Recognition of a Paenibacillus N-acetyltransferase domain by a minibinder

The target was an N-acetyltransferase domain-containing protein from Paenibacillus, possibly represented here by just one of its domains. The binder was a miniprotein of 63 residues.

Target sequence: MNYEIRTASTDELGLVHQTMMLAFEEYRGRLHPPSGALSEDTETIRSKISEHGGGALLVWSGEKPVGSAQYSFRDSFLYVGRLSVIPEARGGGLGKAIMKHFEKLAAQLRYSEIRLGVRLSLQDNIRFYRKLGYEVVDEHEYPERTDGWYIMSKQVEGGQA

Starting binder sequence: MITYKEAREIVEKIRKKEYPNAKMFFEGPIIEDGYVYWDFELVYREGKKIKEKKIIIKSKLPN

In silico complex, binder last:
Amino acid sequence: MNYEIRTASTDELGLVHQTMMLAFEEYRGRLHPPSGALSEDTETIRSKISEHGGGALLVWSGEKPVGSAQYSFRDSFLYVGRLSVIPEARGGGLGKAIMKHFEKLAAQLRYSEIRLGVRLSLQDNIRFYRKLGYEVVDEHEYPERTDGWYIMSKQVEGGQA
Amino acid sequence: MITYKEAREIVEKIRKKEYPNAKMFFEGPIIEDGYVYWDFELVYREGKKIKEKKIIIKSKLPN
């Protein structure tokens, strides 16, 4: 089974949203505060890209979207979020493949670093990113003090643009 | 290579000079054949019609 990772066009942002919702459904009712992903629509995704700069990726199994992720341009780093693999496509290394794709994209576009946010309560995700070479560089707490998140970071080839 | 920030600045100068009432939308980078294409759209009203102008900033990727 071959997967293809590529840039989502504006017309494909509905598929980015659909795969995100399928992937994040497991968190409904389990995160406090709730995941913002579950309350976003396609227009929210489009507006973020349009107003702040960035894009989205889709992962294709044939003609079926099975994953997605979103990113935004910051001054010196690429910020990655909403990494999504639908449940039936998990366990095959797609999360790693998406992150490796981002590392290549960052290098191509002369960003020296990738950053991402990970909830403290989601320890499996923290372990996943550490295994890929990301390290914690900052920590934040939600106002209700029920959870927090790390900012994790990895330097991309050359380290400087 | 032209960065996203530089491409946005170029398009903003065009918007201010030629389409001052337009709203700018970024539609993402397209990477193809060793180039990046910074794809922008300016959307403005002319009378009761909505008009669009596509502006693409093409830049060669570093080897």

The site ran from the target's Ser50, at the end of a helix, past Gly53 and Gly54 and across the strand residue Phe73, to Leu109 and Arg110 at the end of another helix. It offered exposed backbone and nonpolar side chains, bordered by charges. All structures and binding effects described here were computed, and none was measured.

Each variant was built on the current lead, the best design up to that point, and compared with it. Replaced residues always belong to the binder, and the partners they touch belong to the target.

1. Proline 62, in the binder's final loop, lay against Arg110 and was changed to leucine. The replacement was predicted to be beneficial, and the variant became the current lead. Leu62 still touched Arg110 and added a backbone-to-backbone hydrogen bond with Gln108, perhaps because leucine has the amide hydrogen and flexibility that proline lacks. The binder's Met1, Thr3 and Glu6 also made new contacts with Arg110, while its Arg8 lost a hydrogen bond to Ser50 and its Ile31 drew back from Leu109.

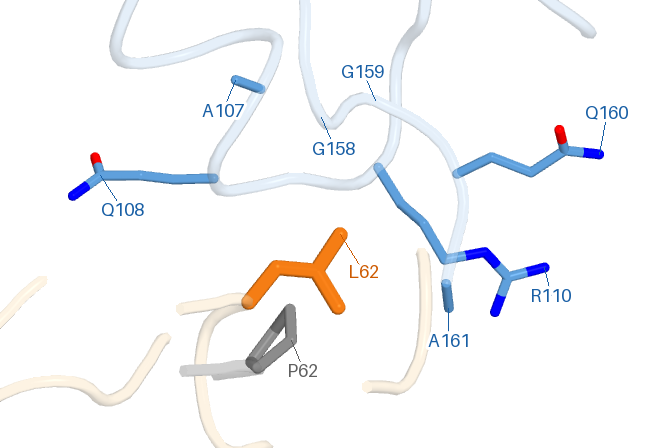
Proline 62 to leucine near Gln108 and Arg110, with the old side chain in gray, the new one in orange and target residues in blue. In every panel, a dashed line is a polar contact in that particular model; a bond that most other predictions lack is treated as absent in the text.

2. Two replacements in the opening loop were combined: methionine 1 to aspartate and threonine 3 to glutamine. Both old residues touched Arg110, and Met1 also covered Leu109. The calculation disfavored the pair. Asp1 formed a salt bridge with Arg110, and Gln3 bonded to that residue's backbone and touched Tyr111. However, the binder's Glu6 lost its own bridge to Arg110, so one ion pair may simply have displaced another at the cost of nonpolar contact with Leu109.

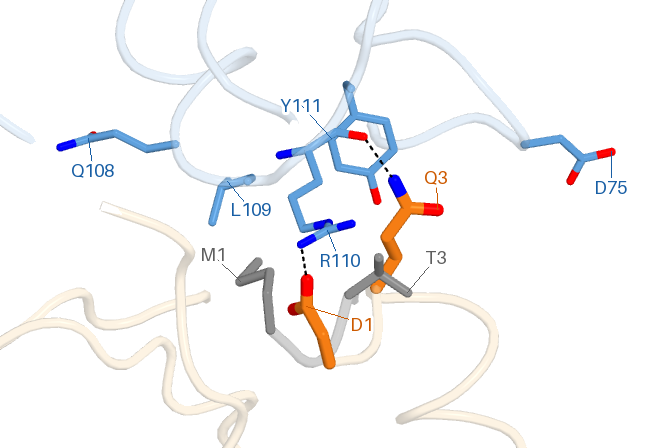
Methionine 1 to aspartate and threonine 3 to glutamine, with the target's Leu109, Arg110 and Tyr111.

3. In the final loop, leucine 61 was changed to tryptophan and leucine 62 to serine. Leu61 had rested on Gln108, and Leu62 had engaged Gln108 and Arg110. The combination was predicted to be strongly deleterious. No reliable binding geometry emerged, so the cost of added bulk at 61 could not be separated from that of a small polar residue at 62.

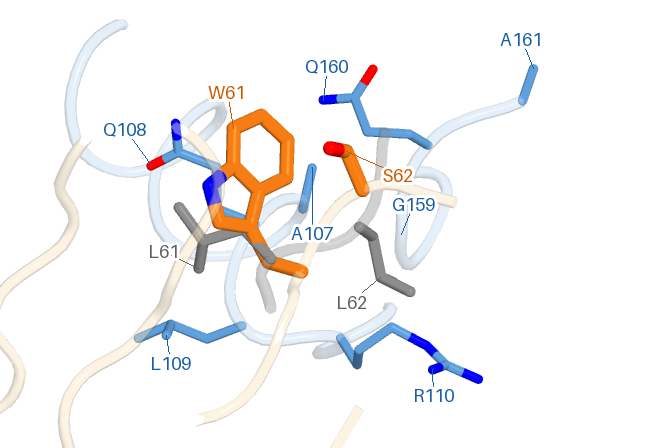
Leucine 61 to tryptophan and leucine 62 to serine, near the target's Gln108, Leu109 and Arg110.

4. Lysine 5, in the binder's first helix, formed a salt bridge with Asp75 and was changed to glutamine. This was predicted to be neutral, and the lead stood. Gln5 only grazed Phe73, Arg74 and Asp75. The bridge apparently contributed little, as is common for ion pairs exposed to water.

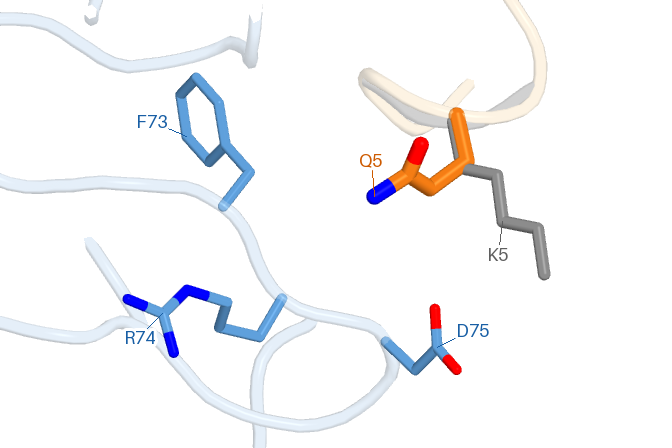
Lysine 5 to glutamine, beside the target's Phe73, Arg74 and Asp75.

5. Leucine 61, resting on Gln108, was changed to phenylalanine. The replacement was predicted to be harmful. Phe61 still met Gln108, but the binder's neighboring Leu62 lost both its hydrogen bond to Gln108 and its contact with Arg110. The rigid ring probably shifted the loop.

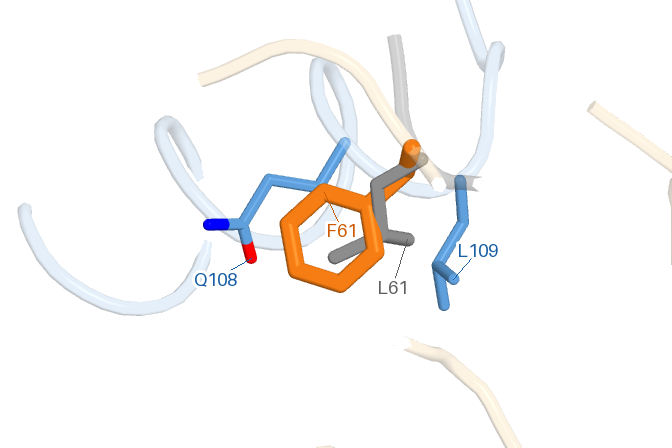
Leucine 61 to phenylalanine, with the target's Gln108 and Leu109.

6. This variant combined tyrosine 4 to phenylalanine, phenylalanine 25 to proline and isoleucine 31 to phenylalanine. Tyr4, in the first helix, lay against Gly53 and Phe73; Phe25, in a loop, touched Ser50; and Ile31, in the first strand, scarcely reached Leu105. The calculation strongly favored the set, and all three were carried forward. Phe4 kept the tyrosine's partners, Pro25 only brushed Ser50, and Phe31 spread over Thr7, Leu105 and Leu109. Better coverage of that largely nonpolar patch was a plausible cause, although no replacement was tested alone.

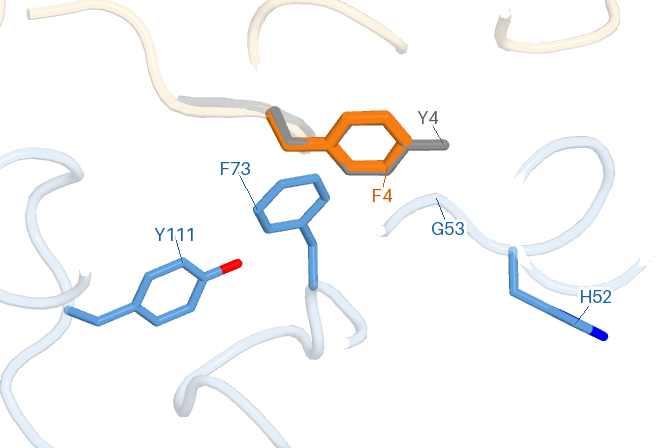
Tyrosine 4 to phenylalanine, near the target's His52, Gly53 and Phe73.

7. Phenylalanine 26 was changed to arginine, glycine 28 to leucine and phenylalanine 31 to leucine. The loop residue Phe26 had contacted Ile49, Ser50, Gly53 and Phe73, with a backbone hydrogen bond to Ser50. In the adjoining strand, Gly28 had skimmed Ile49 and Gly54, and Phe31 had covered Thr7, Leu105 and Leu109. The predicted effect was severely deleterious, leaving no credible complex. A buried charge, crowding at 28 or the loss of either ring could have been responsible.

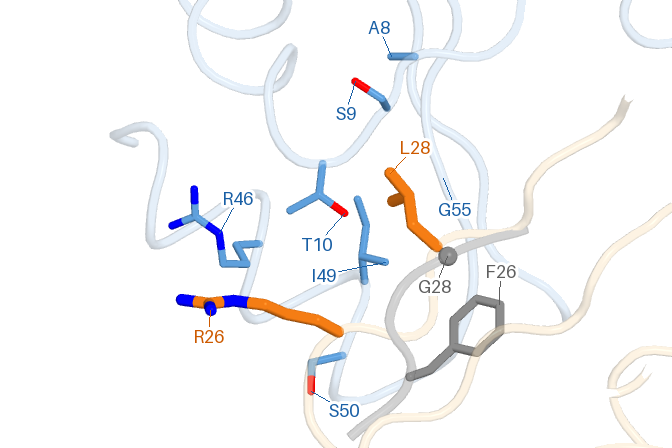
Phenylalanine 26 to arginine and glycine 28 to leucine, with target residues including Thr10, Ile49 and Ser50.

8. The next variant joined lysine 5 to histidine, phenylalanine 31 to tyrosine and tryptophan 38 to leucine. Lys5 had touched Asp75, Phe31 had covered the patch around Leu105, and Trp38, in the second strand, had spanned Phe73 and Leu109. Together they were predicted to be very harmful, and the binder could not be placed with confidence. Since position 5 had tolerated glutamine, the altered aromatic residues were the likelier causes.

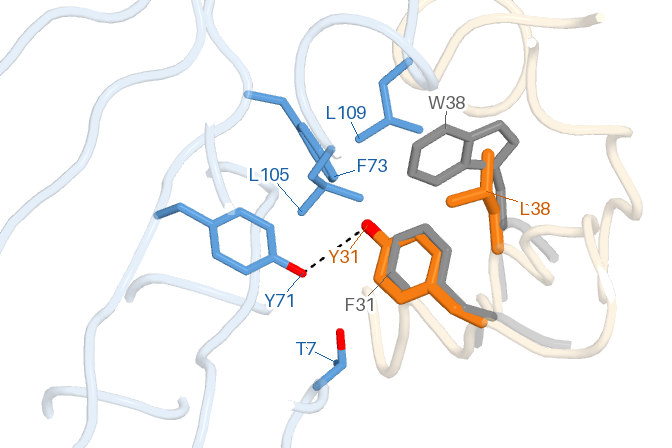
Phenylalanine 31 to tyrosine and tryptophan 38 to leucine, near the target's Phe73, Leu105 and Leu109.

9. Valine 36, a second-strand residue in contact with Leu109, was changed to isoleucine. The calculation disfavored it. Though larger, Ile36 hardly met Leu109, and the binder's Phe31 lost its contact there too. The extra carbon seemed to disturb an already close fit.

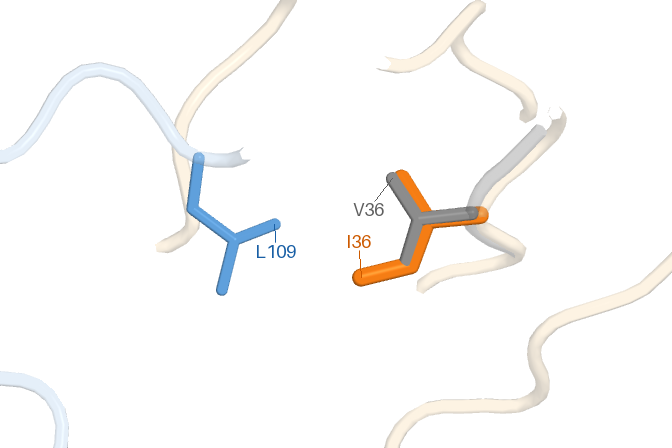
Valine 36 to isoleucine, beside the target's Leu109.

10. Threonine 3 was changed to isoleucine, proline 25 to asparagine and phenylalanine 31 to tyrosine. Thr3 had lain against Arg110, Pro25 had brushed Ser50, and Phe31 had covered Thr7, Leu105 and Leu109. The set was predicted to be deleterious. Ile3 stayed on Arg110, Asn25 hydrogen-bonded to Ser50, and Tyr31 bonded to Tyr71 but left Leu109. The new bonds may not have repaid the loss of nonpolar contact and the cost of stripping water from polar groups.

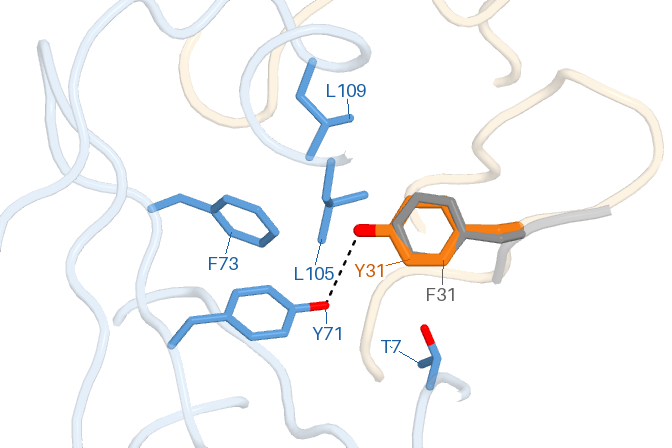
Phenylalanine 31 to tyrosine, with the target's Thr7, Tyr71, Leu105 and Leu109.

11. Leucine 61, the partner of Gln108, was changed to tyrosine. The replacement was predicted to be harmful. Tyr61 reached Leu109 as well as Gln108, but the binder's Val36 lost Leu109, and its Leu62 lost Gln108 and Arg110. As with phenylalanine, a ring here appeared to dislodge its neighbors.

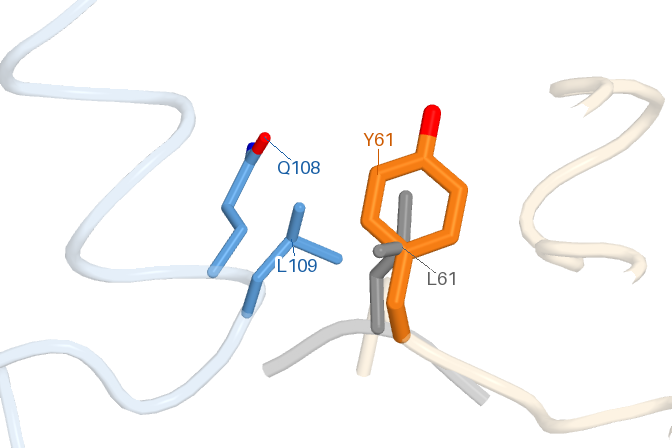
Leucine 61 to tyrosine, with the target's Gln108 and Leu109.

12. Proline 29 to serine was combined with phenylalanine 31 to threonine and leucine 62 to tyrosine. Pro29, in the first strand, had rested on Tyr71 and Phe73, Phe31 on the Leu105 patch, and Leu62 on Gln108 and Arg110. The calculation strongly disfavored this variant. Ser29 and Thr31 made only glancing contacts, suggesting that small polar side chains left the nonpolar surface poorly covered. Tyr62 kept the backbone bond to Gln108 and the contact with Arg110, but the binder's Met1 and Glu6 lost their polar links to Arg110.

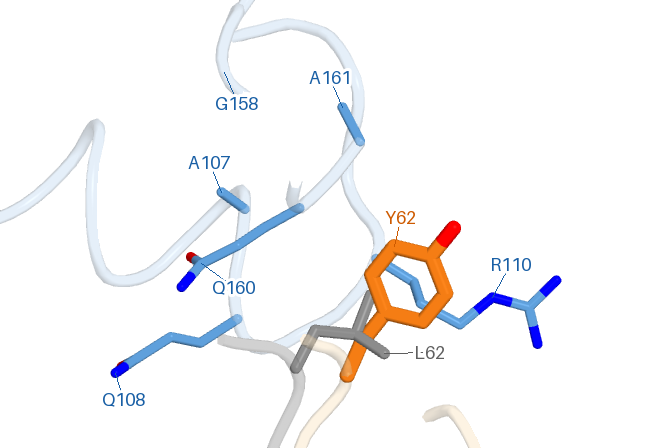
Leucine 62 to tyrosine, near the target's Ala107, Gln108 and Arg110.

13. Threonine 3, next to Arg110, was changed to glutamate, and phenylalanine 4, lying on Gly53 and Phe73, to histidine. The pair was predicted to be highly deleterious. There was no dependable model of the complex to inspect. The more polar histidine ring may have suited Phe73 poorly, but the glutamate could also have contributed.

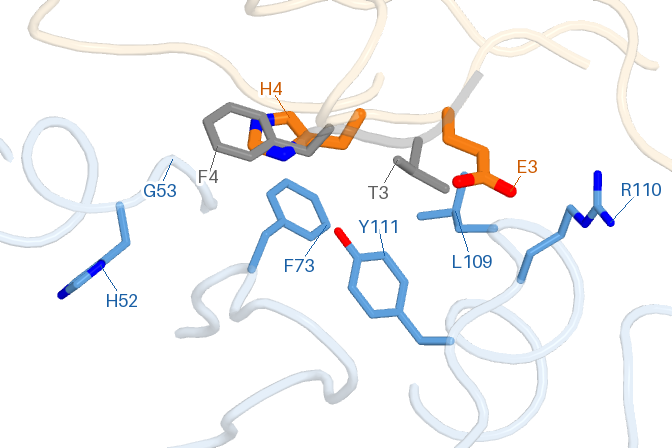
Threonine 3 to glutamate and phenylalanine 4 to histidine, near the target's Gly53, Phe73 and Arg110.

14. Glutamate 27, a first-strand residue whose backbone hydrogen-bonded to Thr10, was changed to isoleucine, and tryptophan 38, spanning Phe73 and Leu109, to tyrosine. This combination was predicted to be very harmful. Tyr38 kept only Leu109, while Ile27 settled on Ile49 and Ser50, which the binder's Phe26 gave up. The binder's Phe4 left Gly53, and new hydrogen bonds formed to the backbone of the target's His52 and Gly54. The interface had apparently slipped, possibly because the smaller ring no longer reached Phe73.

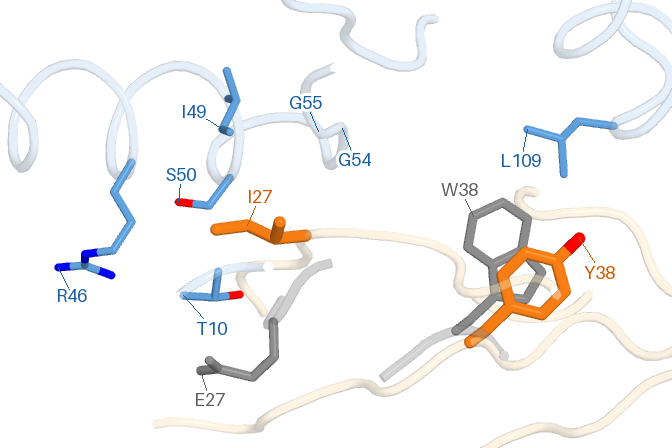
Glutamate 27 to isoleucine and tryptophan 38 to tyrosine, with the target's Thr10, Ile49, Ser50 and Leu109.

15. Lysine 5, in contact with Asp75, was changed to arginine. The calculation found this essentially neutral, and the lead was retained. Arg5 made only faint contact with Asp75. Together with the glutamine variant, this suggested that little depended on that pairing.

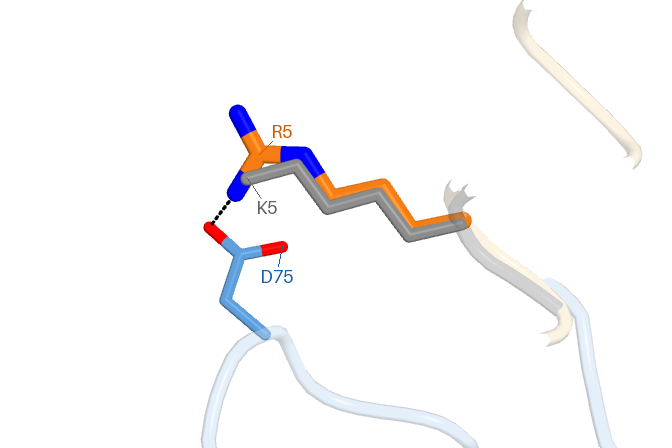
Lysine 5 to arginine, beside the target's Asp75.

16. Glutamate 6, in the first helix, formed a salt bridge with Arg110 and was changed to leucine. The replacement was predicted to be harmless but no improvement, so it was not kept. Leu6 had no lasting partner, and the backbone of the binder's Met1 lost its hydrogen bond to Arg110. Both polar links thus seemed dispensable, which suggested that loss of the bridge alone did not explain variants 2 and 12.

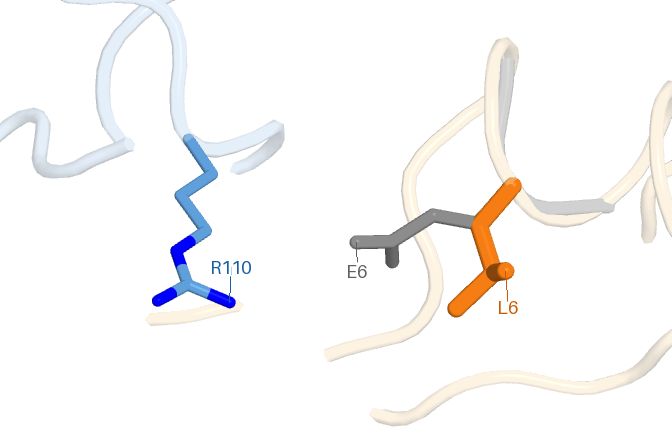
Glutamate 6 to leucine, with the target's Arg110.

17. Phenylalanine 4 was changed to methionine, phenylalanine 26 to serine and leucine 62 to glutamine. Both rings had lain on Gly53 and Phe73, Phe26 also engaging Ile49 and Ser50, while Leu62 had held Gln108 and Arg110. The calculation heavily disfavored the set and yielded no convincing bound arrangement. Removing both rings from the same surface was a likely cause, though the change at 62 could not be excluded.

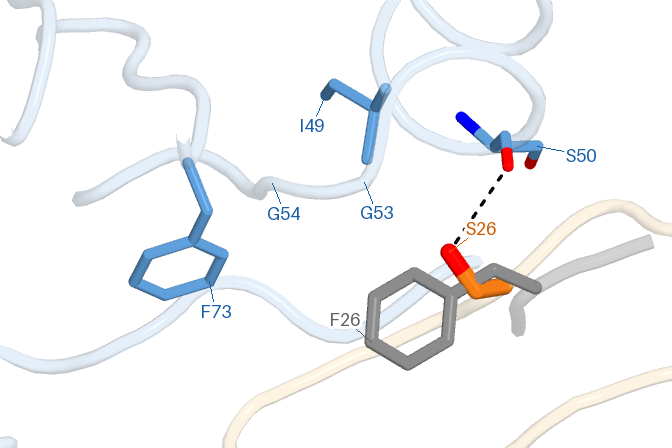
Phenylalanine 26 to serine, with the target's Ile49, Ser50, Gly53 and Phe73.

18. Glutamate 27 to isoleucine was paired with glutamate 41 to arginine. The backbone of Glu27 had bonded to Thr10, whereas Glu41, in the second strand, had no steady partner on the target. The pair was predicted to be helpful, and the variant became the current lead. Ile27 lay against Thr10 in place of the hydrogen bond, and Arg41 stayed clear of the target. These contacts did not clearly explain the gain, although isoleucine's preference for strands or the altered charge may have mattered. The result also pointed to Tyr38 as the likelier liability in variant 14.

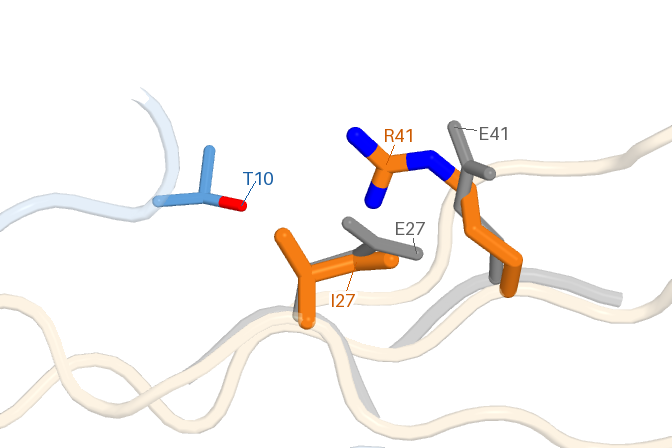
Glutamate 27 to isoleucine and glutamate 41 to arginine, with the target's Thr10.

Variant 18 was the best design overall. It carried Phe4, Pro25, Ile27, Phe31, Arg41 and Leu62, had a confidently modelled interface, and was strongly favored over the starting binder by the calculation.

Final binder sequence: MITFKEAREIVEKIRKKEYPNAKMPFIGPIFEDGYVYWDFRLVYREGKKIKEKKIIIKSKLLN

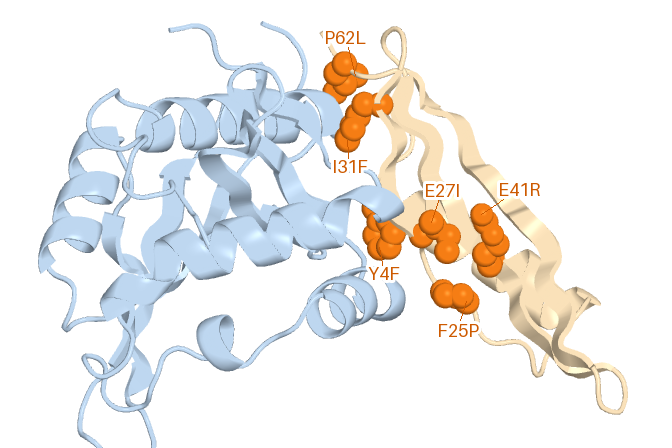
The final complex, with the target in pale blue, the binder in pale orange and side chains that differ from the start as orange spheres.

The predictions favored a binder that covered the target's nonpolar surface with closely fitting side chains. Binder Phe4 and Phe26 lay over the target's Gly53 and Phe73, Pro29 met Tyr71 and Phe73, Trp38 spanned Phe73 and Leu109, and Phe31 covered Thr7, Leu105 and Leu109. Variants that made these positions smaller or more polar were all disfavored, although each carried several replacements, so the individual requirements remained inferences.

Single replacements gave clearer guidance. The calculation preferred valine to isoleucine at binder position 36, leucine to an aromatic ring at 61, and leucine to proline at 62, where the backbone could pair with the target's Gln108. At the margins, it favored Ile27 together with Arg41 and was largely indifferent to the charged contacts of positions 5 and 6. On these predictions, the changes to avoid were added bulk at 36 or 61 and the exchange of nonpolar contact around the target's Phe73 and Leu109 for new hydrogen bonds or salt bridges.